# Side-chain swaps in a nanobody against a YlbF family regulator

The target is a YlbF family regulator from Tissierellia.

Target sequence: MNIYNSILTFSNDFKNCDEVKEFKKLKKKIDENPENKKIIDDFHKKLYDYQIAKQNGEDVAEKEKQLNELNSILMSNSEISEFMAAEVRISTIMNDIVKMLEETIAE

Starting nanobody, numbered sequentially rather than by an antibody scheme: QLQLVESGGGLVQAGGSMRLSCAASGSDIDYVSGWHRQAPGKQRELVAAIAPVVTIYDDSVKGRFTISRDNTKNTVYLQMNSLKVEDTAVYYCARQLFPGDYRSYWGQGTQVTVSS

Predicted starting complex, target first:
């Protein structure tokens, strides 16, 4: 069996699913709005730094406070909140794909 | 090493309620936390997910199930109300650690059985 033919078919189907179409539409709007893009990028960086600090056993109280404050700003901006919801929907699909493949290899 | 442990499953009559818990051992690292379920012979499906700015529910559980998080206990909950026989499944929790990193951690699953 040629696995790459199956990968190509899946990639085309994924490209055309509602979740990816919605994500691409919203990402285009974000990319066209430098202020909102900067806010999203800052949030992702702060979340990453928080996770690394917590993983290293560092005191994260101030980072948590900053993330909670930023979260309120994100929630109040519908363009940002809609984009982040679409991003999370993609993440849940990708998590399922990875889990399914891991199970197949382990079995 | 992050390990997830589900608890709270069991047998319940249709119309009843149940709360599932997903506790993490080790450091509390997540970008997205979620609950999935798999009935015998069926494909696994997303039930609910929670992230910093969004909560997502499958249409079949909207209004009946609520996902929530207690950061002080490093625990994610799924409150299931108005349970139906078709909610019978093994329920799995999962966490994604970082945006764009789709390697996720999964628990062992907890059985939920809804009897008529």

All structures and binding outcomes here are computed predictions, not measurements.

## V53I, V54I and Y102L

Problem: Is predicted binding lower or higher after V53I, V54I and Y102L?

Solution: Much lower, so the start remains the working design. Both CDR2 isoleucines keep the valines' contacts. In CDR3, however, Tyr102 rests against target Ser91 and Met94, whereas leucine only grazes Met94 and Val98. Losing the ring may be the main cost, though the swaps are not tested separately.

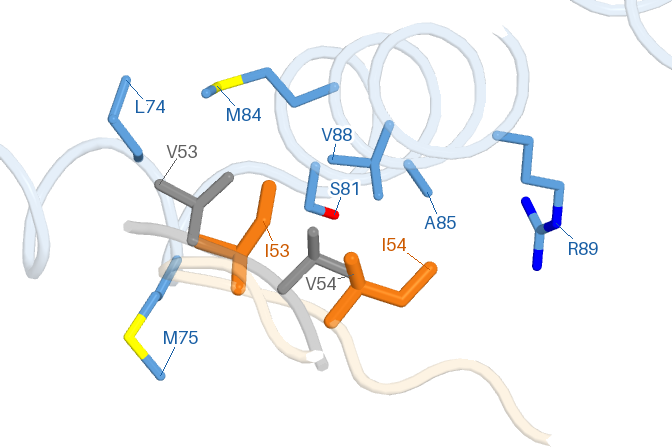
V53I and V54I near target Leu74, Met75, Met84, Ala85 and Val88, with old side chains gray, new ones orange and target residues blue. Each close-up shows one of several predicted models, with close polar atoms joined by dashes; the discussion ignores those that don't recur across predictions.

## Y31A, F98M and R103N

Problem: Better, worse or tie: how does the Y31A, F98M, R103N mutant rank?

Solution: Far worse in prediction, with no reliable binding arrangement. The binder gives up Tyr31's ring against target Leu47 and Val88, and Phe98's against Tyr48 and Gln51. These losses probably matter more than that of its Arg103, which has no steady partner.

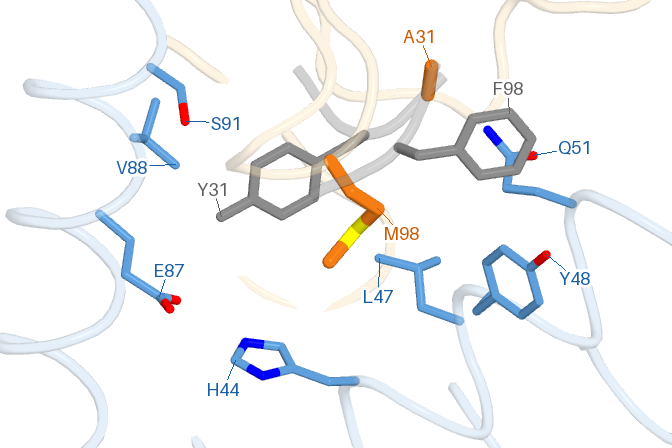
F98M and Y31A near target Leu47, Tyr48, Gln51, Glu87 and Val88.

## R103V

Problem: What is the expected effect of R103V?

Solution: It is expected to diminish binding. Valine makes only faint contact with target Asn95, Val98 and Glu102, and binder Gln96 loses its hydrogen bond to Asn95. Since the arginine has no steady contact to lose, the effect may be indirect, through CDR3's shape.

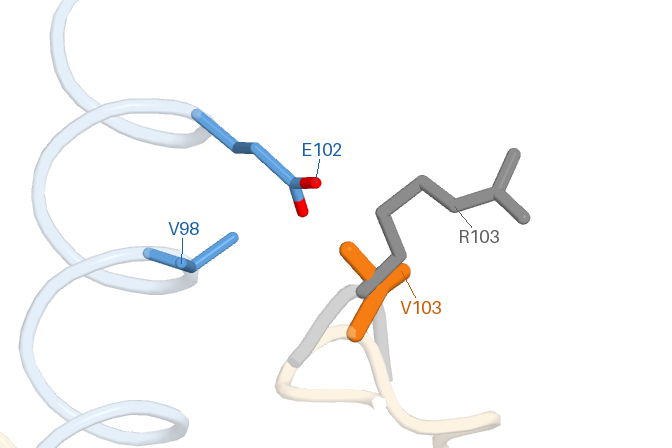
R103V near target Val98 and Glu102.

## V32Y

Problem: Would V32Y make a stronger or weaker candidate?

Solution: Stronger, the prediction suggests, and it becomes the working design. In CDR1, valine reaches only target Val88. Tyrosine also covers Ser91 and Thr92 and hydrogen-bonds to Asn95. A long ring with a polar tip seems well suited to this partly polar stretch of helix.

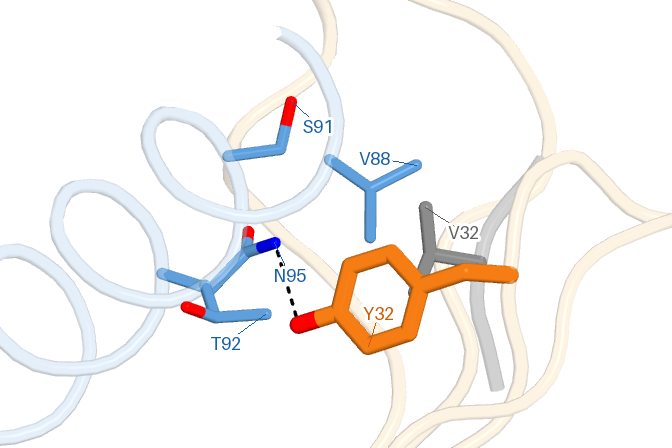
V32Y beside target Val88, Ser91, Thr92 and Asn95.

## Y31F and I56V

Problem: Is the binder improved by Y31F and I56V?

Solution: It appears so in the model, and both swaps carry forward. Phe31 gives up a hydrogen bond to target Glu87 but still lies against Leu47, Glu87 and Val88, and adds Ser91. The ring may therefore matter more than the hydroxyl. Binder Val56 keeps target Ala85 and Arg89 while losing Val88. Neither swap can be credited alone.

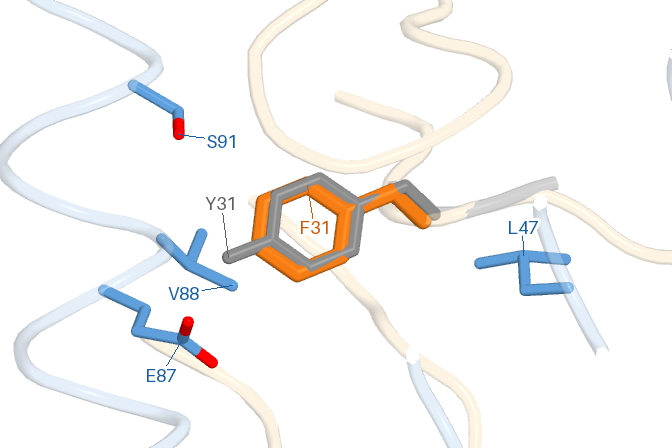
Y31F beside target Leu47, Glu87, Val88 and Ser91.

## F31Y and Y32I

Problem: Is computed binding lower or higher after F31Y and Y32I?

Solution: Lower. Binder Tyr31 regains the hydrogen bond to target Glu87 but loses Val88 and Ser91. Its neighbor Ile32 touches only target Val88 and has no hydroxyl to offer Asn95. Together, the swaps may leave too little of this helix covered.

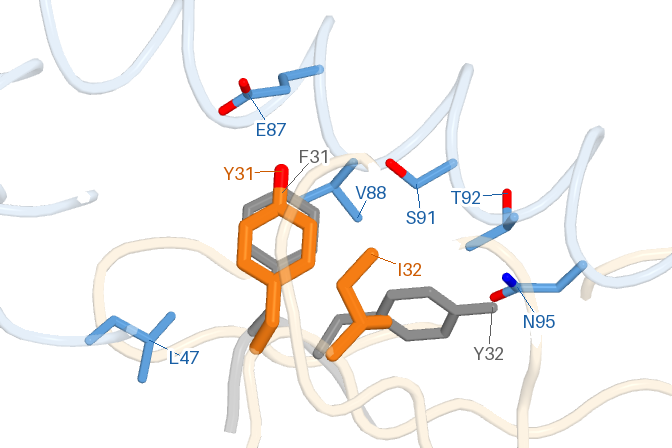
F31Y and Y32I near target Leu47, Glu87, Val88 and Asn95.

## F31L, L97N and S104T

Problem: Is the F31L, L97N, S104T mutant better, worse or tied?

Solution: Far worse, by prediction, and its placement on the target is uncertain. The swaps remove Phe31's ring and Leu97's nonpolar contact with target Gln51, and add a branch at the binder's lightly engaged Ser104. Any of them could contribute.

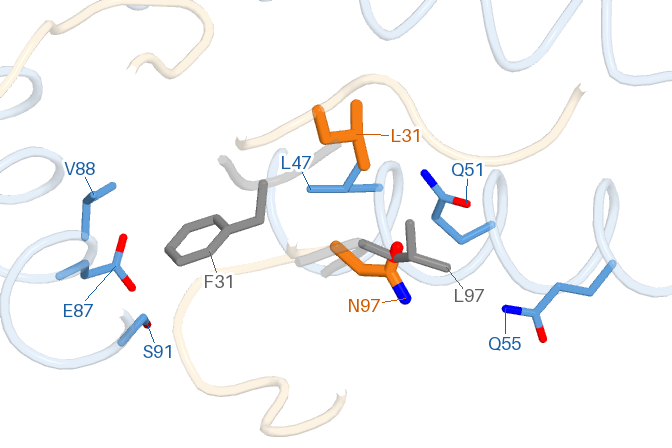
F31L and L97N, overlaid on the working design's pose, near target Leu47, Gln51, Glu87 and Val88.

## A49M and F98V

Problem: What should we expect from A49M and F98V?

Solution: Binding is expected to fall sharply. In CDR2, Met49 reaches target Val88, Arg89 and Thr92, where alanine merely brushes Val88. Binder Val98 keeps phenylalanine's target partners, Leu47, Tyr48 and Gln51. These contacts do not explain the drop, though crowding by methionine or the missing ring might.

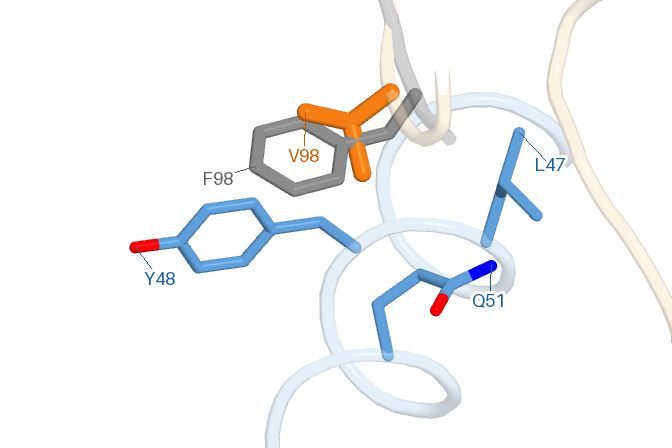
F98V beside target Leu47, Tyr48 and Gln51.

## Y32I and S104A

Problem: Would Y32I with S104A be a stronger or weaker candidate?

Solution: Neither; it is predicted to be about equivalent, and the working design stays. Ile32 loses target Ser91, Thr92 and Asn95, while binder Ala104 settles against Asn95 and the backbone of binder Tyr102 hydrogen-bonds to it. CDR3 may be making up for what CDR1 loses.

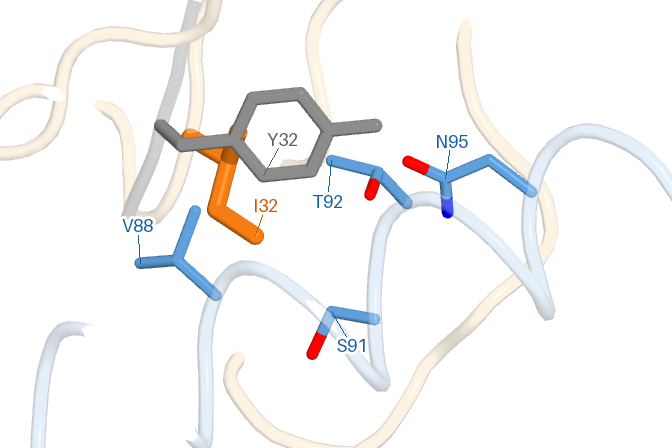
Y32I beside target Val88, Ser91, Thr92 and Asn95.

## D30V, Y32N and V56N

Problem: Do D30V, Y32N and V56N improve the binder?

Solution: It appears not; predicted binding worsens greatly. Binder position 30 stays marginal. Asn32 and Asn56 hydrogen-bond to target Thr92 and Arg89 respectively, but lose the packing of tyrosine and valine. Small amides, which bond just as readily with water, probably cannot repay that loss.

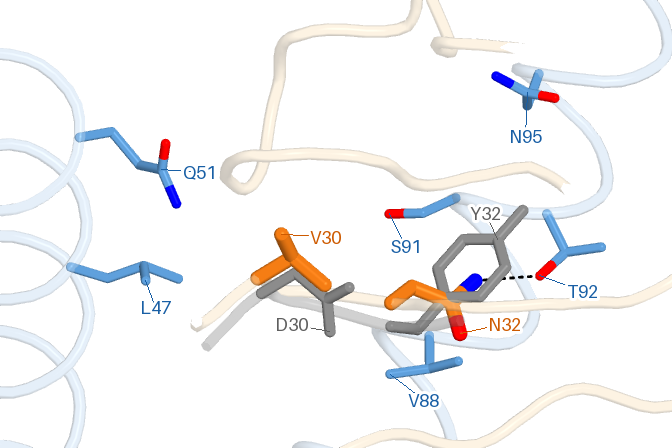
Y32N and D30V near target Leu47, Gln51, Val88 and Thr92.

## D28R, D101E and S104A

Problem: Is modelled binding lower or higher after D28R, D101E and S104A?

Solution: Higher, and all three join the working design. Binder Asp28 sits near target Glu64, a like charge. Arginine removes that pairing, and its backbone hydrogen-bonds to target Tyr50, while its CDR1 neighbors gain contacts with Tyr50 and Gln51. In CDR3, Ala104 lies against target Asn95 and bonds to it through the backbone, and Glu101 remains peripheral. Relieved repulsion plausibly helps, but no swap is isolated.

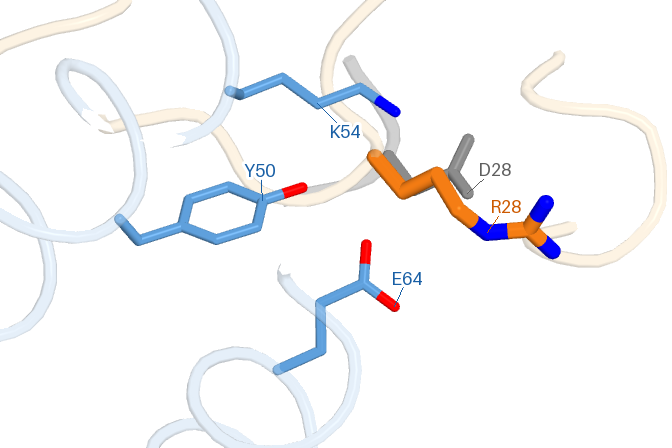
D28R near target Tyr50, Lys54 and Glu64.

## I29L, V56Q and A104L

Problem: Which tag fits I29L, V56Q and A104L: better, worse or tie?

Solution: Worse by far in prediction, with no dependable complex. In the working design, Ile29 fits against target Tyr50, Glu64 and Leu67, Val56 against Ala85, Val88 and Arg89, and Ala104 against Asn95. Altered branching, added polarity or extra bulk could each spoil a close fit.

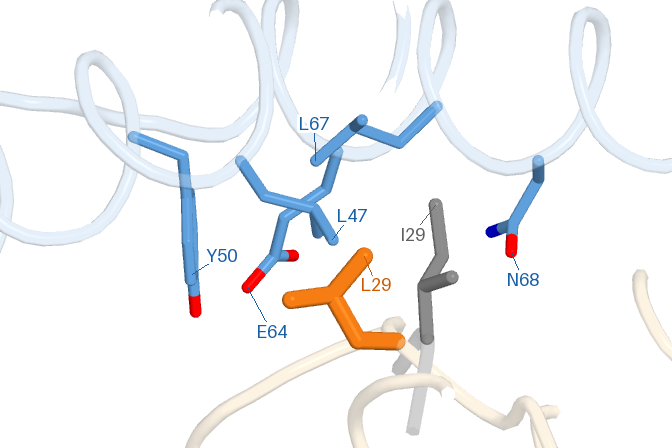
I29L near target Tyr50, Glu64 and Leu67.

## F31I and P99V

Problem: How are F31I and P99V expected to affect binding?

Solution: They are expected to diminish it. Binder Ile31 keeps target Leu47 but loses Glu87 and Val88, suggesting that it cannot span the gap as a ring does. Binder Val99 keeps target His44 but loses Leu47, and CDR3 may be looser without proline.

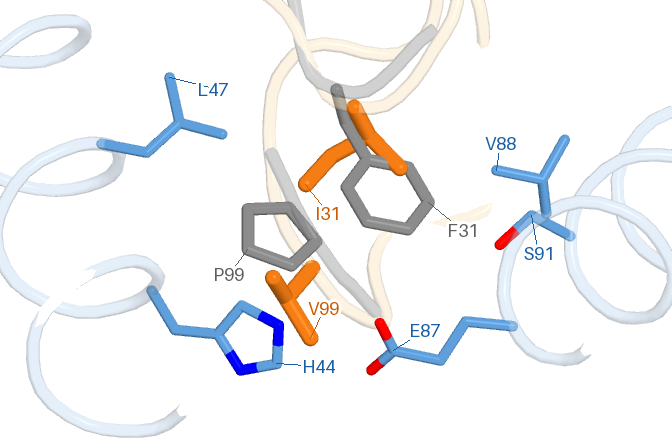
F31I and P99V near target His44, Leu47, Glu87 and Val88.

## V56S

Problem: Does V56S give a stronger or weaker candidate?

Solution: Weaker, it seems from the model. Valine sits against target Ala85, Val88 and Arg89, whereas serine only skims Arg89. This lone swap suggests that the site needs some nonpolar bulk.

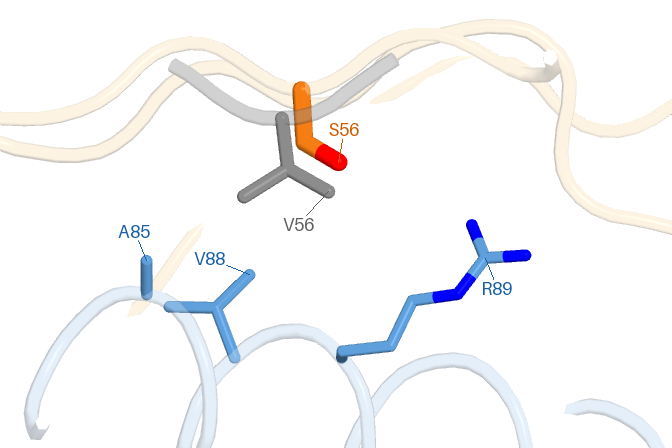
V56S beside target Ala85, Val88 and Arg89.

## F31Y and Y32A

Problem: Is the binder improved by F31Y and Y32A?

Solution: Apparently not; computed binding is far worse. Tyr31 retains only target Leu47, Ala32 makes no lasting contact, and binder Ser27 and Arg28 lose contacts with target Tyr50. Alanine may be too short to support CDR1 against target Val88, which isoleucine still reaches.

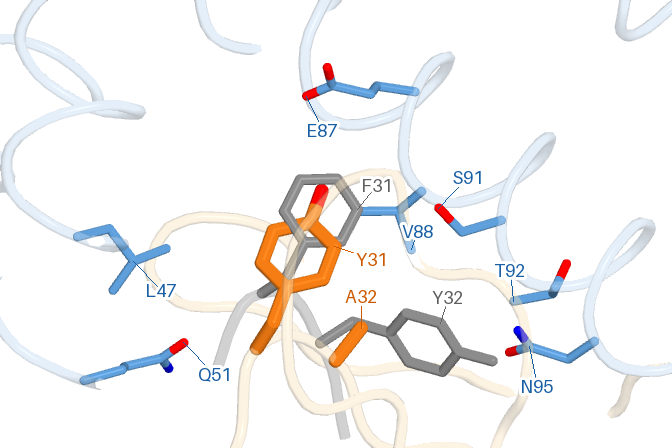
F31Y and Y32A near target Leu47, Glu87, Val88 and Asn95.

## F98P

Problem: Is predicted binding lower or higher after F98P?

Solution: Much lower. Binder Phe98 spans target Tyr48, Gln51, Ile52 and Gln55. Proline keeps the first two and adds Leu47, but misses the others, and CDR1 loses contacts with target Tyr50. Both its shorter reach and its constrained backbone may be responsible.

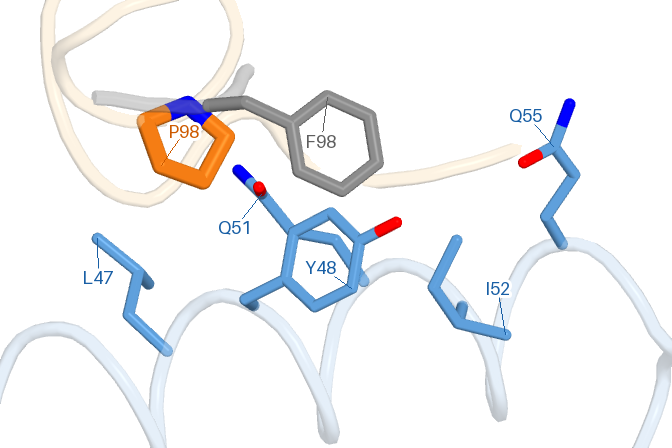
F98P beside target Leu47, Tyr48, Gln51, Ile52 and Gln55.

## What this target wants from a binder

The best design carries D28R, Y31F, V32Y, I56V, D101E and S104A. It has a confidently modelled interface and is predicted to bind far better than the start.

Final sequence: QLQLVESGGGLVQAGGSMRLSCAASGSRIDFYSGWHRQAPGKQRELVAAIAPVVTVYDDSVKGRFTISRDNTKNTVYLQMNSLKVEDTAVYYCARQLFPGEYRAYWGQGTQVTVSS

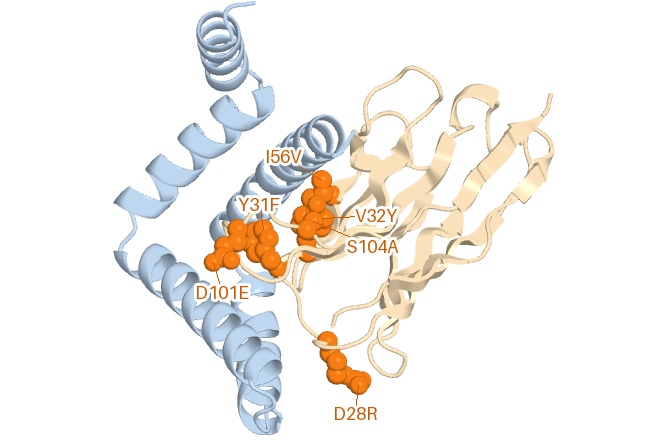
The final complex, with the target pale blue, the binder pale orange and side chains that differ from the start as orange spheres.

The predictions favor aromatic binder residues laid against the target's helices: Phe31 between Leu47 and Val88, Tyr32 reaching from Val88 to Asn95, Phe98 along Tyr48 to Gln55, and probably Tyr102 on Ser91 and Met94. Isoleucine at binder position 32 ties when paired with S104A.

Elsewhere in the binder, they favor a compact nonpolar residue at 56 and, on the evidence of combined swaps, alanine at 104 and no negative charge at 28. Its Ile29 and Pro99 add packing, while the untested framework residues His36 and Arg44 make polar links to target Asp96 and Glu103.

The predictions argue against removing the rings at binder positions 31 and 98, putting alanine or asparagine at 32, making 56 polar, or placing valine at 103. In these mutants, a new hydrogen bond seldom appears to make up for lost packing.